Fitting an antibody Fv to a clostridial XRE-family regulator

How does an antibody hold a small helical protein whose greasy side chains lie right beside charged ones? That was the problem posed by this target, a transcriptional regulator with an XRE-family helix-turn-helix domain from Clostridium. Its isoleucines and phenylalanines offer surface to bury, but the acids, amides and backbone groups around them need partners if they are to give up their water.

The target sequence was: MRSNLVFARGEKSQQDVARDIGISQKTLSALERGYRNPSIDLMKKIQSYYQVSMITLFEDIFAF

The starting Fv was: VH: QVQLVQSGAEVKKPGSSVKVSCKASGYTFTDHALSWVRQAPGQGLEYLGYILPSYDYSNYNEKFKGRVTITADKSTSTAYMELSSLRSEDTAVYYCARTRDKNSASFHLVVWGQGTMVTVSS VL: DVVMTQSPLSLPVTLGQPASISCRSSQSLLDVNGINKLNWFQQRPGQSPRRLIYKGSNRVSGVPDRFSGSGSGTDFTLKISRVEAEDVGVYYCMQNLQLPLTFGQGTKLEIK

Computed backbone of the complex, before any changes:
């Protein structure tokens, strides 16, 4: 579970956020659960969308 | 067991380049960022940047803009850091570092290479 | 860049006595979940650094419980309840909230 990613979505539905960033709801759910890793371009889109650094949102990938 | 083994010490002239290698063993090379940090003699730690080997994606501290290049060879599990246009103030020990795999009980333990001394002198 | 400022820079301590090191950041280190992205590293003489504390207050596995981290937001403290001879070295705070990752200047702990 990528809790920082879930918290950034907050009260918005997965369906609405997925539409806004151009992915399927299934993909967003898999990213939030940690079952899939995103592309670099997708991480940058999500960073821009939430205005939260991708190292925070995907701390399991960038852990240092 | 997880290890990062770096190439040997280098003595360089100003204006030249250095390329330091960091060979990883005992863990999944591609799962996490591998970072480079340097330490000038008697000074503190300074972050250079990282590579995500599975993405072939690097990001650099802006302070080193245009002078640092970080790459990886997945087939040999080896990362490289190249610093160009060397100056005397680039004299430092250069470290590669990353955490253990996320499924490890000690995930927050940082594994460091042994360090590579780079001396820049005329 | 997030500026990390440590005090003191030099800390002579009598063996067996407590030690306290302060770290302040130029901006809050709280992430979206309210977790402090603040770490403490120890570098013993002639060795590579090692992480002692992550997320402000969590000890890394194998770190003695005489080390504790506290604080939140912009103001953080590392405490050693009773300094031992092997604690000699330089201590660094580091933020991993945003890139570039940044370290404090270091605090050199010595036995007096």
């Amino acid at each position: 579970m990528r809790s920082n990613l879930v918290f950034a979505r907050g009260e918005k539905s997965q369906q609405d956020v997925a539409r806004d960033i151009g992915i399927s709801q299934k993909t967003l759910s898999a990213l939030e659960r940690g079952y899939r890793n995103p592309s670099i371009d997708l991480m940058k889109k999500i960073q821009s969308y939430y205005q939260v650094s991708m190292i925070t949102l995907f701390e399991d990938i960038f852990a240092f | 067991q997880v290890q990062l083994v770096q190439s040997g010490a280098e003595v360089k002239k100003p204006g030249s380049s250095v390329k330091v290698s960091c060979k990883a063993s005992g863990y999944t090379f591609t799962d996490h960022a591998l970072s480079w940090v340097r330490q000038a003699p008697g000074q503190g730690l300074e972050y250079l940047g990282y590579i995500l080997p599975s993405y072939d994606y690097s990001n650099y501290n802006e302070k080193f803009k245009g002078r640092v290049t970080i790459t990886a060879d997945k087939s040999t599990s080896t990362a490289y850091m190249e610093l160009s246009s060397l100056r005397s103030e680039d004299t430092a020990v250069y470290y590669c570092a990353r955490t253990r795999d996320k499924n490890s009980a000690s995930f927050h333990l940082v594994v460091w290479g042994q360090g590579t001394m780079v001396t820049v002198s005329s | 860049d997030v500026v990390m400022t440590q005090s003191p820079l030099s800390l002579p301590v009598t063996l067996g006595q407590p030690a306290s090191i302060s770290c302040r950041s130029s901006q809050s280190l709280l992430d979206v979940n309210g977790i402090n992205k603040l770490n403490w590293f120890q570098q013993r003489p002639g060795q590579s650094p090692r992480r002692l504390i992550y997320k402000g207050s969590n000890r890394v596995s194998g770190v003695p419980d005489r080390f504790s981290g506290s604080g939140s937001g912009t103001d953080f403290t590392l405490k050693i309840s009773r300094v031992e001879a092997e604690d000699v070295g330089v201590y660094y705070c580091m933020q991993n909230l945003q890139l570039p990752l940044t370290f404090g200047q270091g605090t050199k702990l010595e036995i007096k």

All structures and binding effects described here were computed, and none was measured. Antibody residues carry HC or LC for the heavy or light chain, and unprefixed residues belong to the target. Numbering runs sequentially along each chain.

In the starting model, both antibody chains surrounded the target's terminal Phe64. HC CDR2 lay against the region around Ile40, and LC CDR1 met the helix bearing Asn4 and Phe7. Each mutant was built on and compared with the best design so far, which I will call the template.

The first mutant combined HC Y57F with LC D31M. HC Tyr57, in CDR2, rested on Ile40 and Lys44, while LC Asp31, in CDR1, hydrogen-bonded to Asn4, touched Thr56 and sat near the like charge of Glu59. The pair was predicted to be unfavorable for binding. The phenylalanine kept the same partners, but the methionine lost the hydrogen bond and its loop neighbors lost some packing. Those losses may have outweighed any relief from charge repulsion.

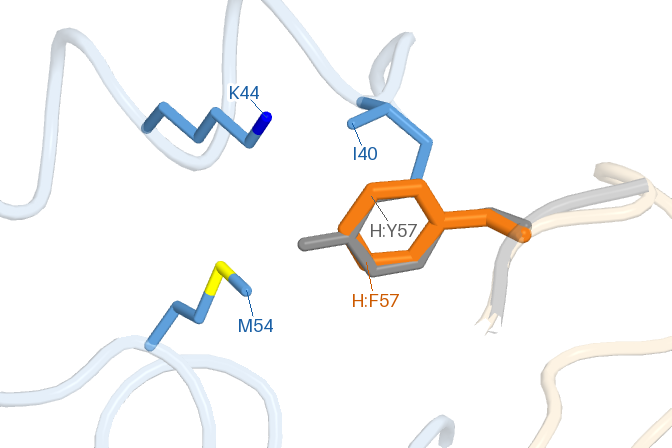
HC Y57F is shown beside Ile40, Lys44 and Met54, with the old side chain gray, the new one orange and target residues blue. These views use one predicted model apiece and draw its polar contacts as dashes; the discussion ignores those that don't recur across predictions.

Next came LC V32I and LC N33R, both in CDR1. LC Val32 touched Asn4, Phe7 and Val52, and LC Asn33 hydrogen-bonded to Ser3 and Asn4 while leaning on Phe7. With these mutations, the modelled complex seemed more tightly bound, and this mutant became the template. The isoleucine also reached Ala8, and the arginine lay along Ser3, Asn4 and Phe7. Fuller coverage of the helix apparently made up for hydrogen bonds lost here and nearby.

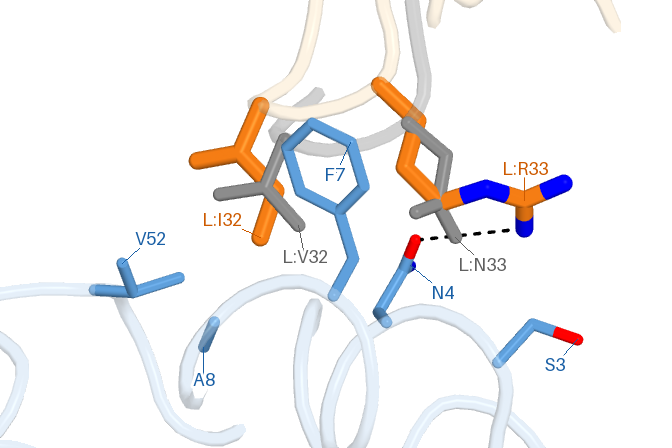
LC V32I and LC N33R are shown with target Ser3, Asn4, Phe7, Ala8 and Val52.

HC D31N in CDR1 and HC R100T in CDR3 replaced charged residues that had no lasting contact with the target. Next to the template, this mutant was predicted to bind better, and both mutations were kept. The asparagine grazed Asp60 and Ile61, the threonine stayed out of contact, and packing around Phe64 was redistributed. Removing an acid near Asp60 may have helped, although the two mutations were not tested apart.

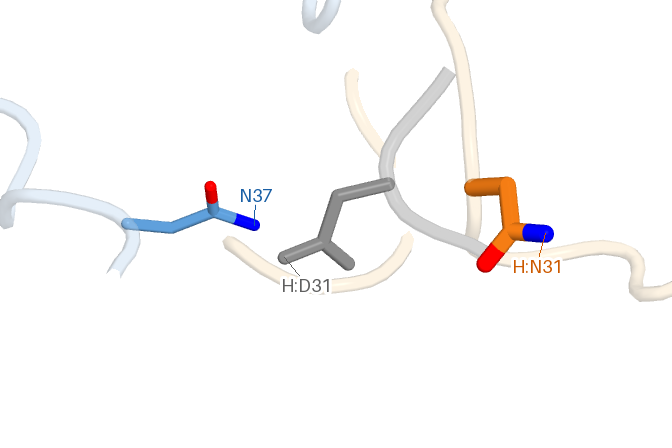
HC D31N is shown with target Asn37.

HC L109K changed a CDR3 residue that did not engage the target, and LC D31N changed an aspartate that now only brushed Asn4 and Thr56. The combination was computed to be favorable for binding and became the new template. The lysine made no steady contact and the asparagine just reached Asn4, so new contacts did not explain the gain. Both changes made the antibody more positive, which might suit the target's Glu59 and Asp60.

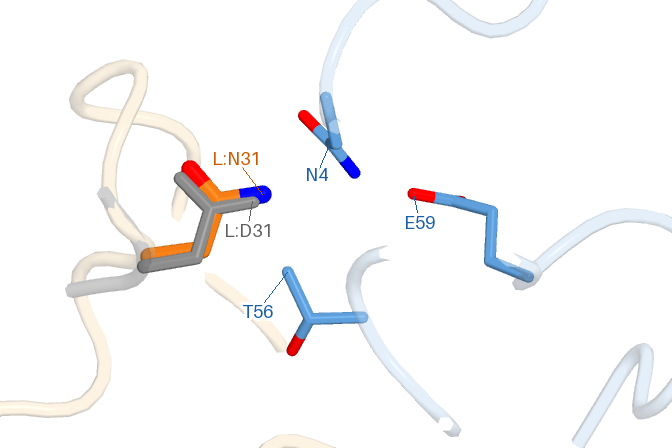
LC D31N is shown with target Asn4, Thr56 and Glu59.

The following mutant carried LC R33N and LC K37Y in CDR1. In this template, LC Arg33 covered Ser3, Asn4 and Phe7 and hydrogen-bonded to Asn4, while LC Lys37 formed a salt bridge with Glu59. With both replaced, the predicted complex seemed more loosely bound. The asparagine kept the bond to Asn4 but covered less of the helix, and the tyrosine hydrogen-bonded to Asn4 and Glu59. These neutral bonds probably did not repay the lost ion pair and packing.

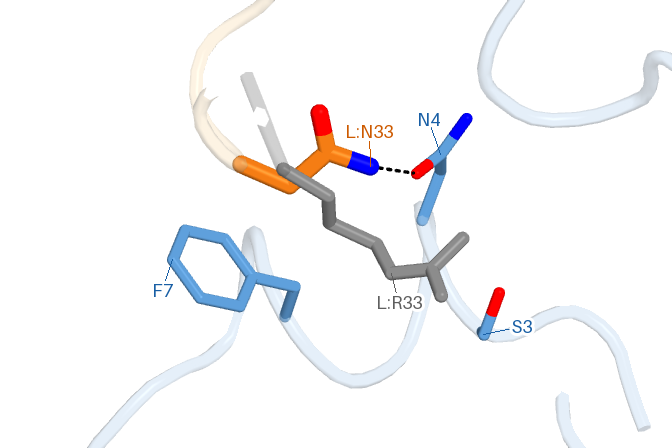
LC R33N is shown with target Ser3, Asn4 and Phe7.

HC H32M came with HC Y55I. HC His32, in CDR1, hydrogen-bonded to the Asp60 backbone and touched Ala63. HC Tyr55, in CDR2, bonded to the Pro38 backbone and lay across Ser39, Ile40 and Met43. Compared with the template, the mutant was expected to bind worse. The methionine made only glancing contacts, and the isoleucine reached Ile40 alone. Neither side chain can hydrogen-bond to backbone as its predecessor did, which was a likely cost.

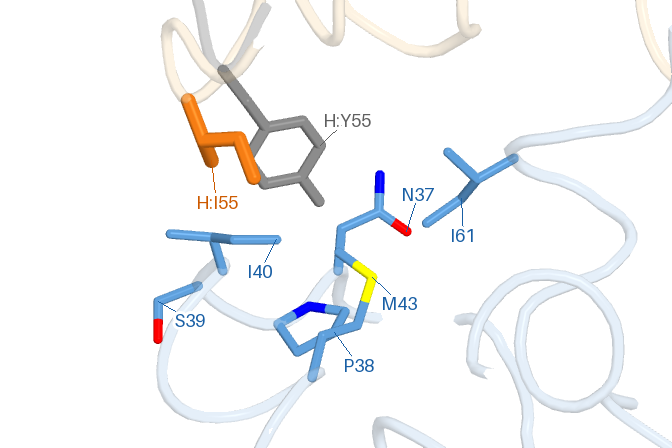
HC Y55I is shown with target residues including Pro38, Ser39, Ile40 and Met43.

HC Y50A and LC L99D altered both sides of the site holding the target's tail. HC Tyr50, in CDR2, pressed against Phe62 and Phe64, and LC Leu99, in CDR3, against Ile55 and Phe64. The pair was predicted to be strongly unfavorable for binding. The alanine fell out of contact and the aspartate scarcely reached Ile55. Stripping cover from the phenylalanines while putting a charge beside nonpolar surface presumably explained the drop.

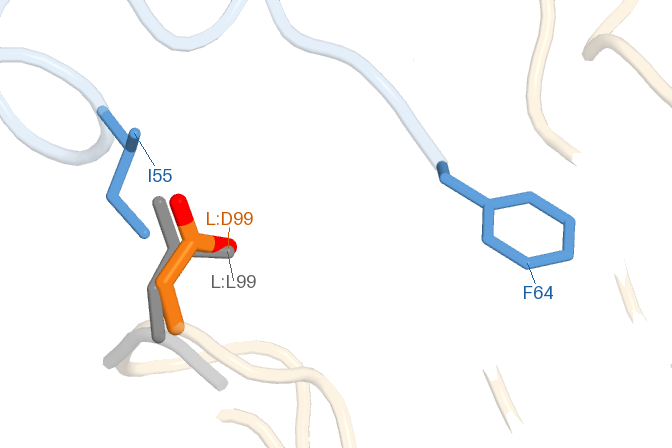
LC L99D is shown with target Ile55 and Phe64.

HC A33F was then paired with HC Y55V. HC Ala33, in CDR1, nestled against Phe62 and Phe64 and shared a backbone hydrogen bond with Phe62, while HC Tyr55 held the Pro38 region. With these mutations, the computed complex seemed far more loosely bound. The new phenylalanine met Ile61 and Ala63 instead, without the backbone bond, and the valine lost touch with the target. One side chain was probably too large for its place and the other too short.

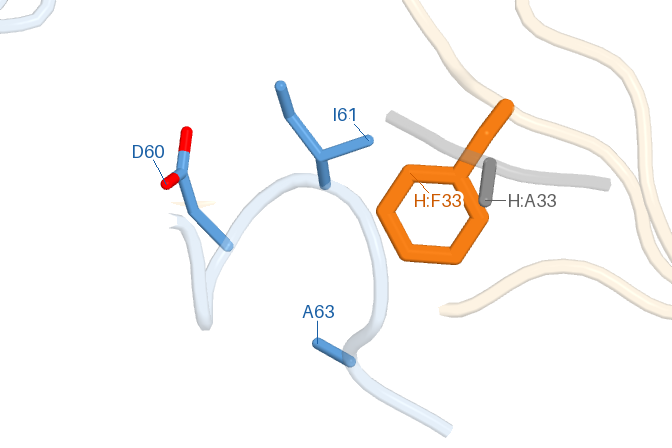
HC A33F is shown with target Asp60, Ile61 and Ala63, with the old binder laid onto the new pose.

HC K102H changed a CDR3 lysine that had paired with Asp60 at the start but had no steady partner in the template. Alongside it, LC L99M replaced the leucine against Ile55 and Phe64. Next to the template, this mutant was predicted to bind about equally well, and it was not adopted. The histidine stayed unengaged and the methionine kept the leucine's contacts, suggesting that another nonpolar side chain of similar size could serve there.

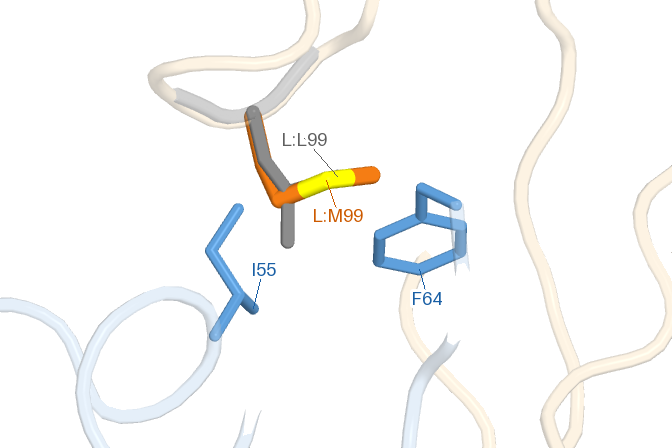
LC L99M is shown with target Ile55 and Phe64.

HC L52P and HC Y55W both fell in CDR2, where the leucine lay on Ile61 and Phe62 and the tyrosine bonded to the Pro38 backbone. In the model, they were highly unfavorable for binding. The pose shifted, the proline only skimmed Ile61, and the tryptophan settled on Asn37, Pro38, Met43 and Ile61 without that hydrogen bond. A more constrained backbone and a larger ring may together have spoiled the loop's fit.

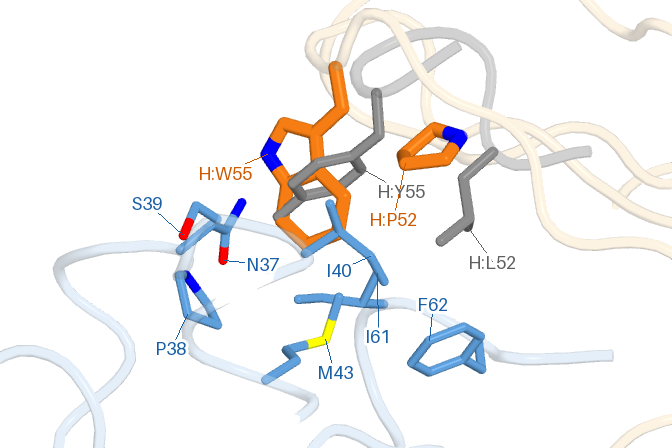
HC Y55W and HC L52P are shown with target residues including Asn37, Pro38, Met43, Ile61 and Phe62.

Another mutant joined HC S35L to HC Y57M. HC Ser35, in CDR1, lay at the edge of contact with Phe64, and HC Tyr57 now spanned Ile40, Lys44 and Met54. With this pair, the modelled complex seemed less tightly bound. The leucine reached Phe64, and the methionine traded Lys44 for Phe62, but the backbone bond between HC Ala33 and Phe62 disappeared. Added bulk may have nudged the tail, or the aromatic ring may have been missed.

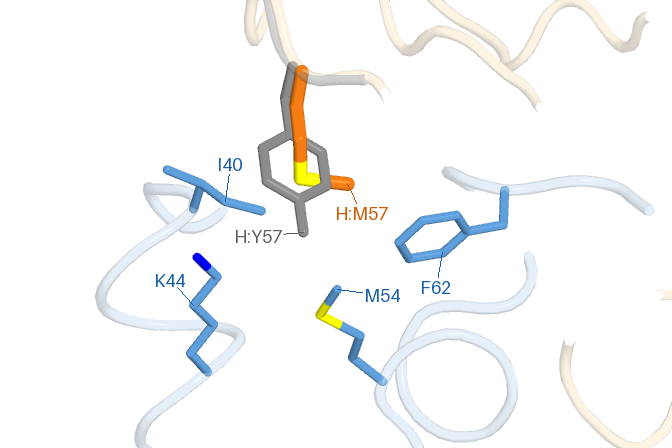
HC Y57M is shown with target Ile40, Lys44, Met54 and Phe62.

HC Y57I replaced the same tyrosine, together with LC L97K at a CDR3 leucine that lightly touched Ile55 and Thr56. Against the template, the mutant was predicted to bind much worse. The lysine remained as peripheral as the leucine, while the isoleucine kept only Ile40, and HC His32 and HC Ala33 lost their bonds to Asp60 and Phe62. A short, branched side chain seemed unable to span the surface that the tyrosine had covered.

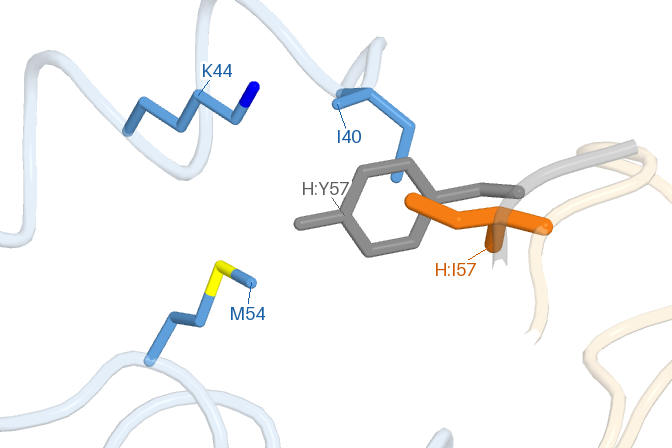
HC Y57I is shown with target Ile40, Lys44 and Met54.

HC Y50R and LC R33K replaced the tyrosine on Phe62 and Phe64 and the arginine along Ser3, Asn4 and Phe7. They were computed to be very unfavorable for binding. The new HC arginine touched Phe62 and bonded to its backbone but gave up Phe64. The LC lysine stayed on the helix, hydrogen-bonding to Ser3 in place of Asn4. A charge among the tail's aromatic rings was a plausible culprit, though the lysine may have contributed.

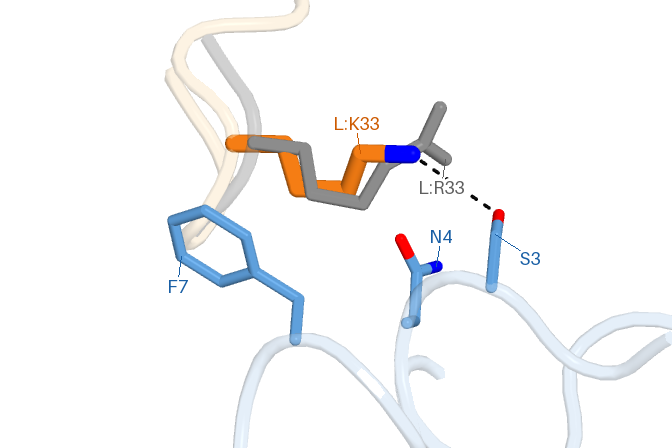
LC R33K is shown with target Ser3, Asn4 and Phe7.

HC A33P, at the alanine bonded to the Phe62 backbone, was combined with LC R33N, at the arginine covering the Asn4 helix. With these changes, the predicted complex seemed much more loosely bound. The proline still touched Phe62, but the backbone bond and the Phe64 contact were gone, and the asparagine again covered less of the helix. Proline has no amide hydrogen and restricts the main chain, so it probably suited backbone pairing poorly.

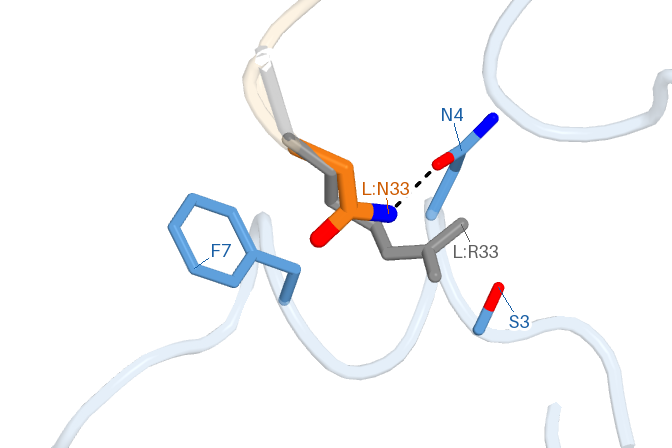
LC R33N is shown beside target Ser3, Asn4 and Phe7.

HC Y55R and HC Y57G removed the tyrosines that together stretched from Pro38 across Ile40 and Met43 to Lys44 and Met54. Next to the template, this mutant was expected to bind far worse. The arginine lay along Asn37, Pro38 and Ser39 and bonded to the Asn37 backbone, while the glycine hardly met Ile40. The likely cost was leaving the nonpolar patch around Ile40 largely uncovered.

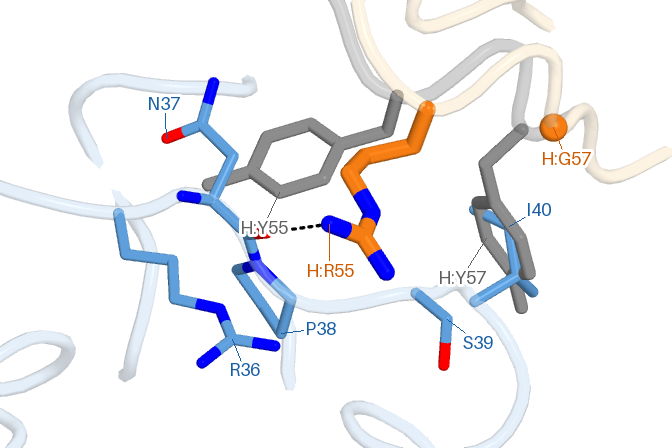
HC Y55R and HC Y57G are shown with target Arg36 through Ile40, with the old binder laid onto the new pose.

HC S104G changed a CDR3 serine with no steady target contact, and LC R33N once more removed the arginine from Ser3, Asn4 and Phe7. The pair was predicted to be unfavorable for binding. The glycine made no contact, and the asparagine kept Phe7 and the Asn4 hydrogen bond but lost the rest of the packing. With no other contacts changing, this pointed toward the value of the arginine's reach, although glycine could also have loosened its own loop.

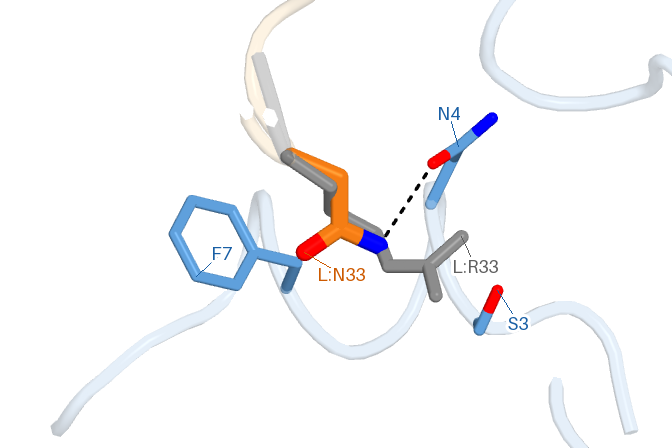
LC R33N is shown against target Ser3, Asn4 and Phe7.

HC Y50R returned with LC K37Y, replacing the ring against Phe62 and Phe64 and the lysine paired with Glu59. With these mutations, the modelled complex seemed far more loosely bound. The arginine again bonded to the Phe62 backbone and lost Phe64, and the tyrosine offered hydrogen bonds to Asn4 and Glu59 in place of the salt bridge. As before, new hydrogen bonds appeared to be poor compensation for aromatic packing and charge pairing.

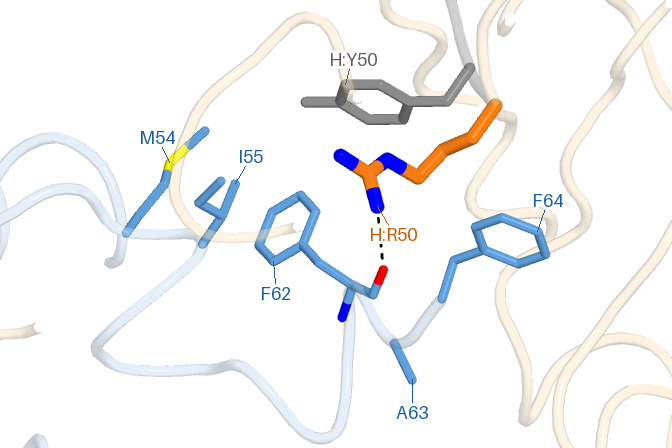
HC Y50R is shown with target Met54, Ile55, Phe62, Ala63 and Phe64.

LC N31D and LC I32V restored two starting residues, where the asparagine had grazed Asn4 and the isoleucine had touched Asn4, Phe7, Ala8 and Val52. Relative to the template, the mutant was predicted to bind worse. Hydrogen bonds returned from the aspartate to Asn4 and from the LC Leu97 backbone to Thr56. However, the acid again sat near Glu59 and the valine fell short of Ala8, and together these probably mattered more.

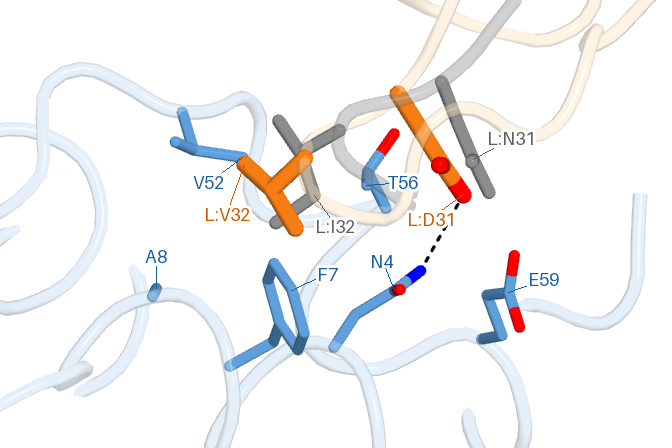
LC I32V and LC N31D are shown with target Asn4, Phe7, Ala8, Val52, Thr56 and Glu59.

The best design overall was therefore the fourth mutant, carrying HC D31N, R100T and L109K with LC D31N, V32I and N33R. It was predicted to bind far better than the starting Fv, and its interface was modelled with confidence.

Its sequence was: VH: QVQLVQSGAEVKKPGSSVKVSCKASGYTFTNHALSWVRQAPGQGLEYLGYILPSYDYSNYNEKFKGRVTITADKSTSTAYMELSSLRSEDTAVYYCARTTDKNSASFHKVVWGQGTMVTVSS VL: DVVMTQSPLSLPVTLGQPASISCRSSQSLLNIRGINKLNWFQQRPGQSPRRLIYKGSNRVSGVPDRFSGSGSGTDFTLKISRVEAEDVGVYYCMQNLQLPLTFGQGTKLEIK

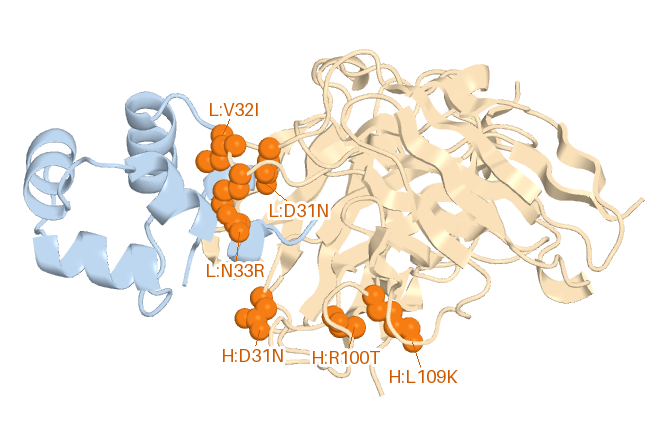
The whole final complex is shown with the target pale blue, the binder pale orange and the side chains that differ from the start as orange spheres.

So what did this target want from a binder? Because mutations came in pairs, the preference at any single position remains an inference. Around the tail from Ile61 to Phe64, the predictions favored a close, mostly nonpolar fit: an aromatic ring at HC 50, leucine at HC 52, and leucine or methionine at LC 99. They also favored keeping the small HC Ala33 and the polar HC His32, both bonded to the target's backbone. Around Ile40, they favored tyrosines at HC 55 and HC 57, and no mutant that replaced either matched its template, even with another aromatic residue.

On the helix bearing Asn4 and Phe7, the predictions favored the longer reach of LC Ile32 and LC Arg33. Near Glu59 and Asp60, they favored the salt bridge from LC Lys37 and a neutral amide at position 31 of each chain. They argued against acids beside those carboxylates, charges beside the tail's phenylalanines, bulk or proline at HC 33, and giving up broad packing or an ion pair for an extra hydrogen bond.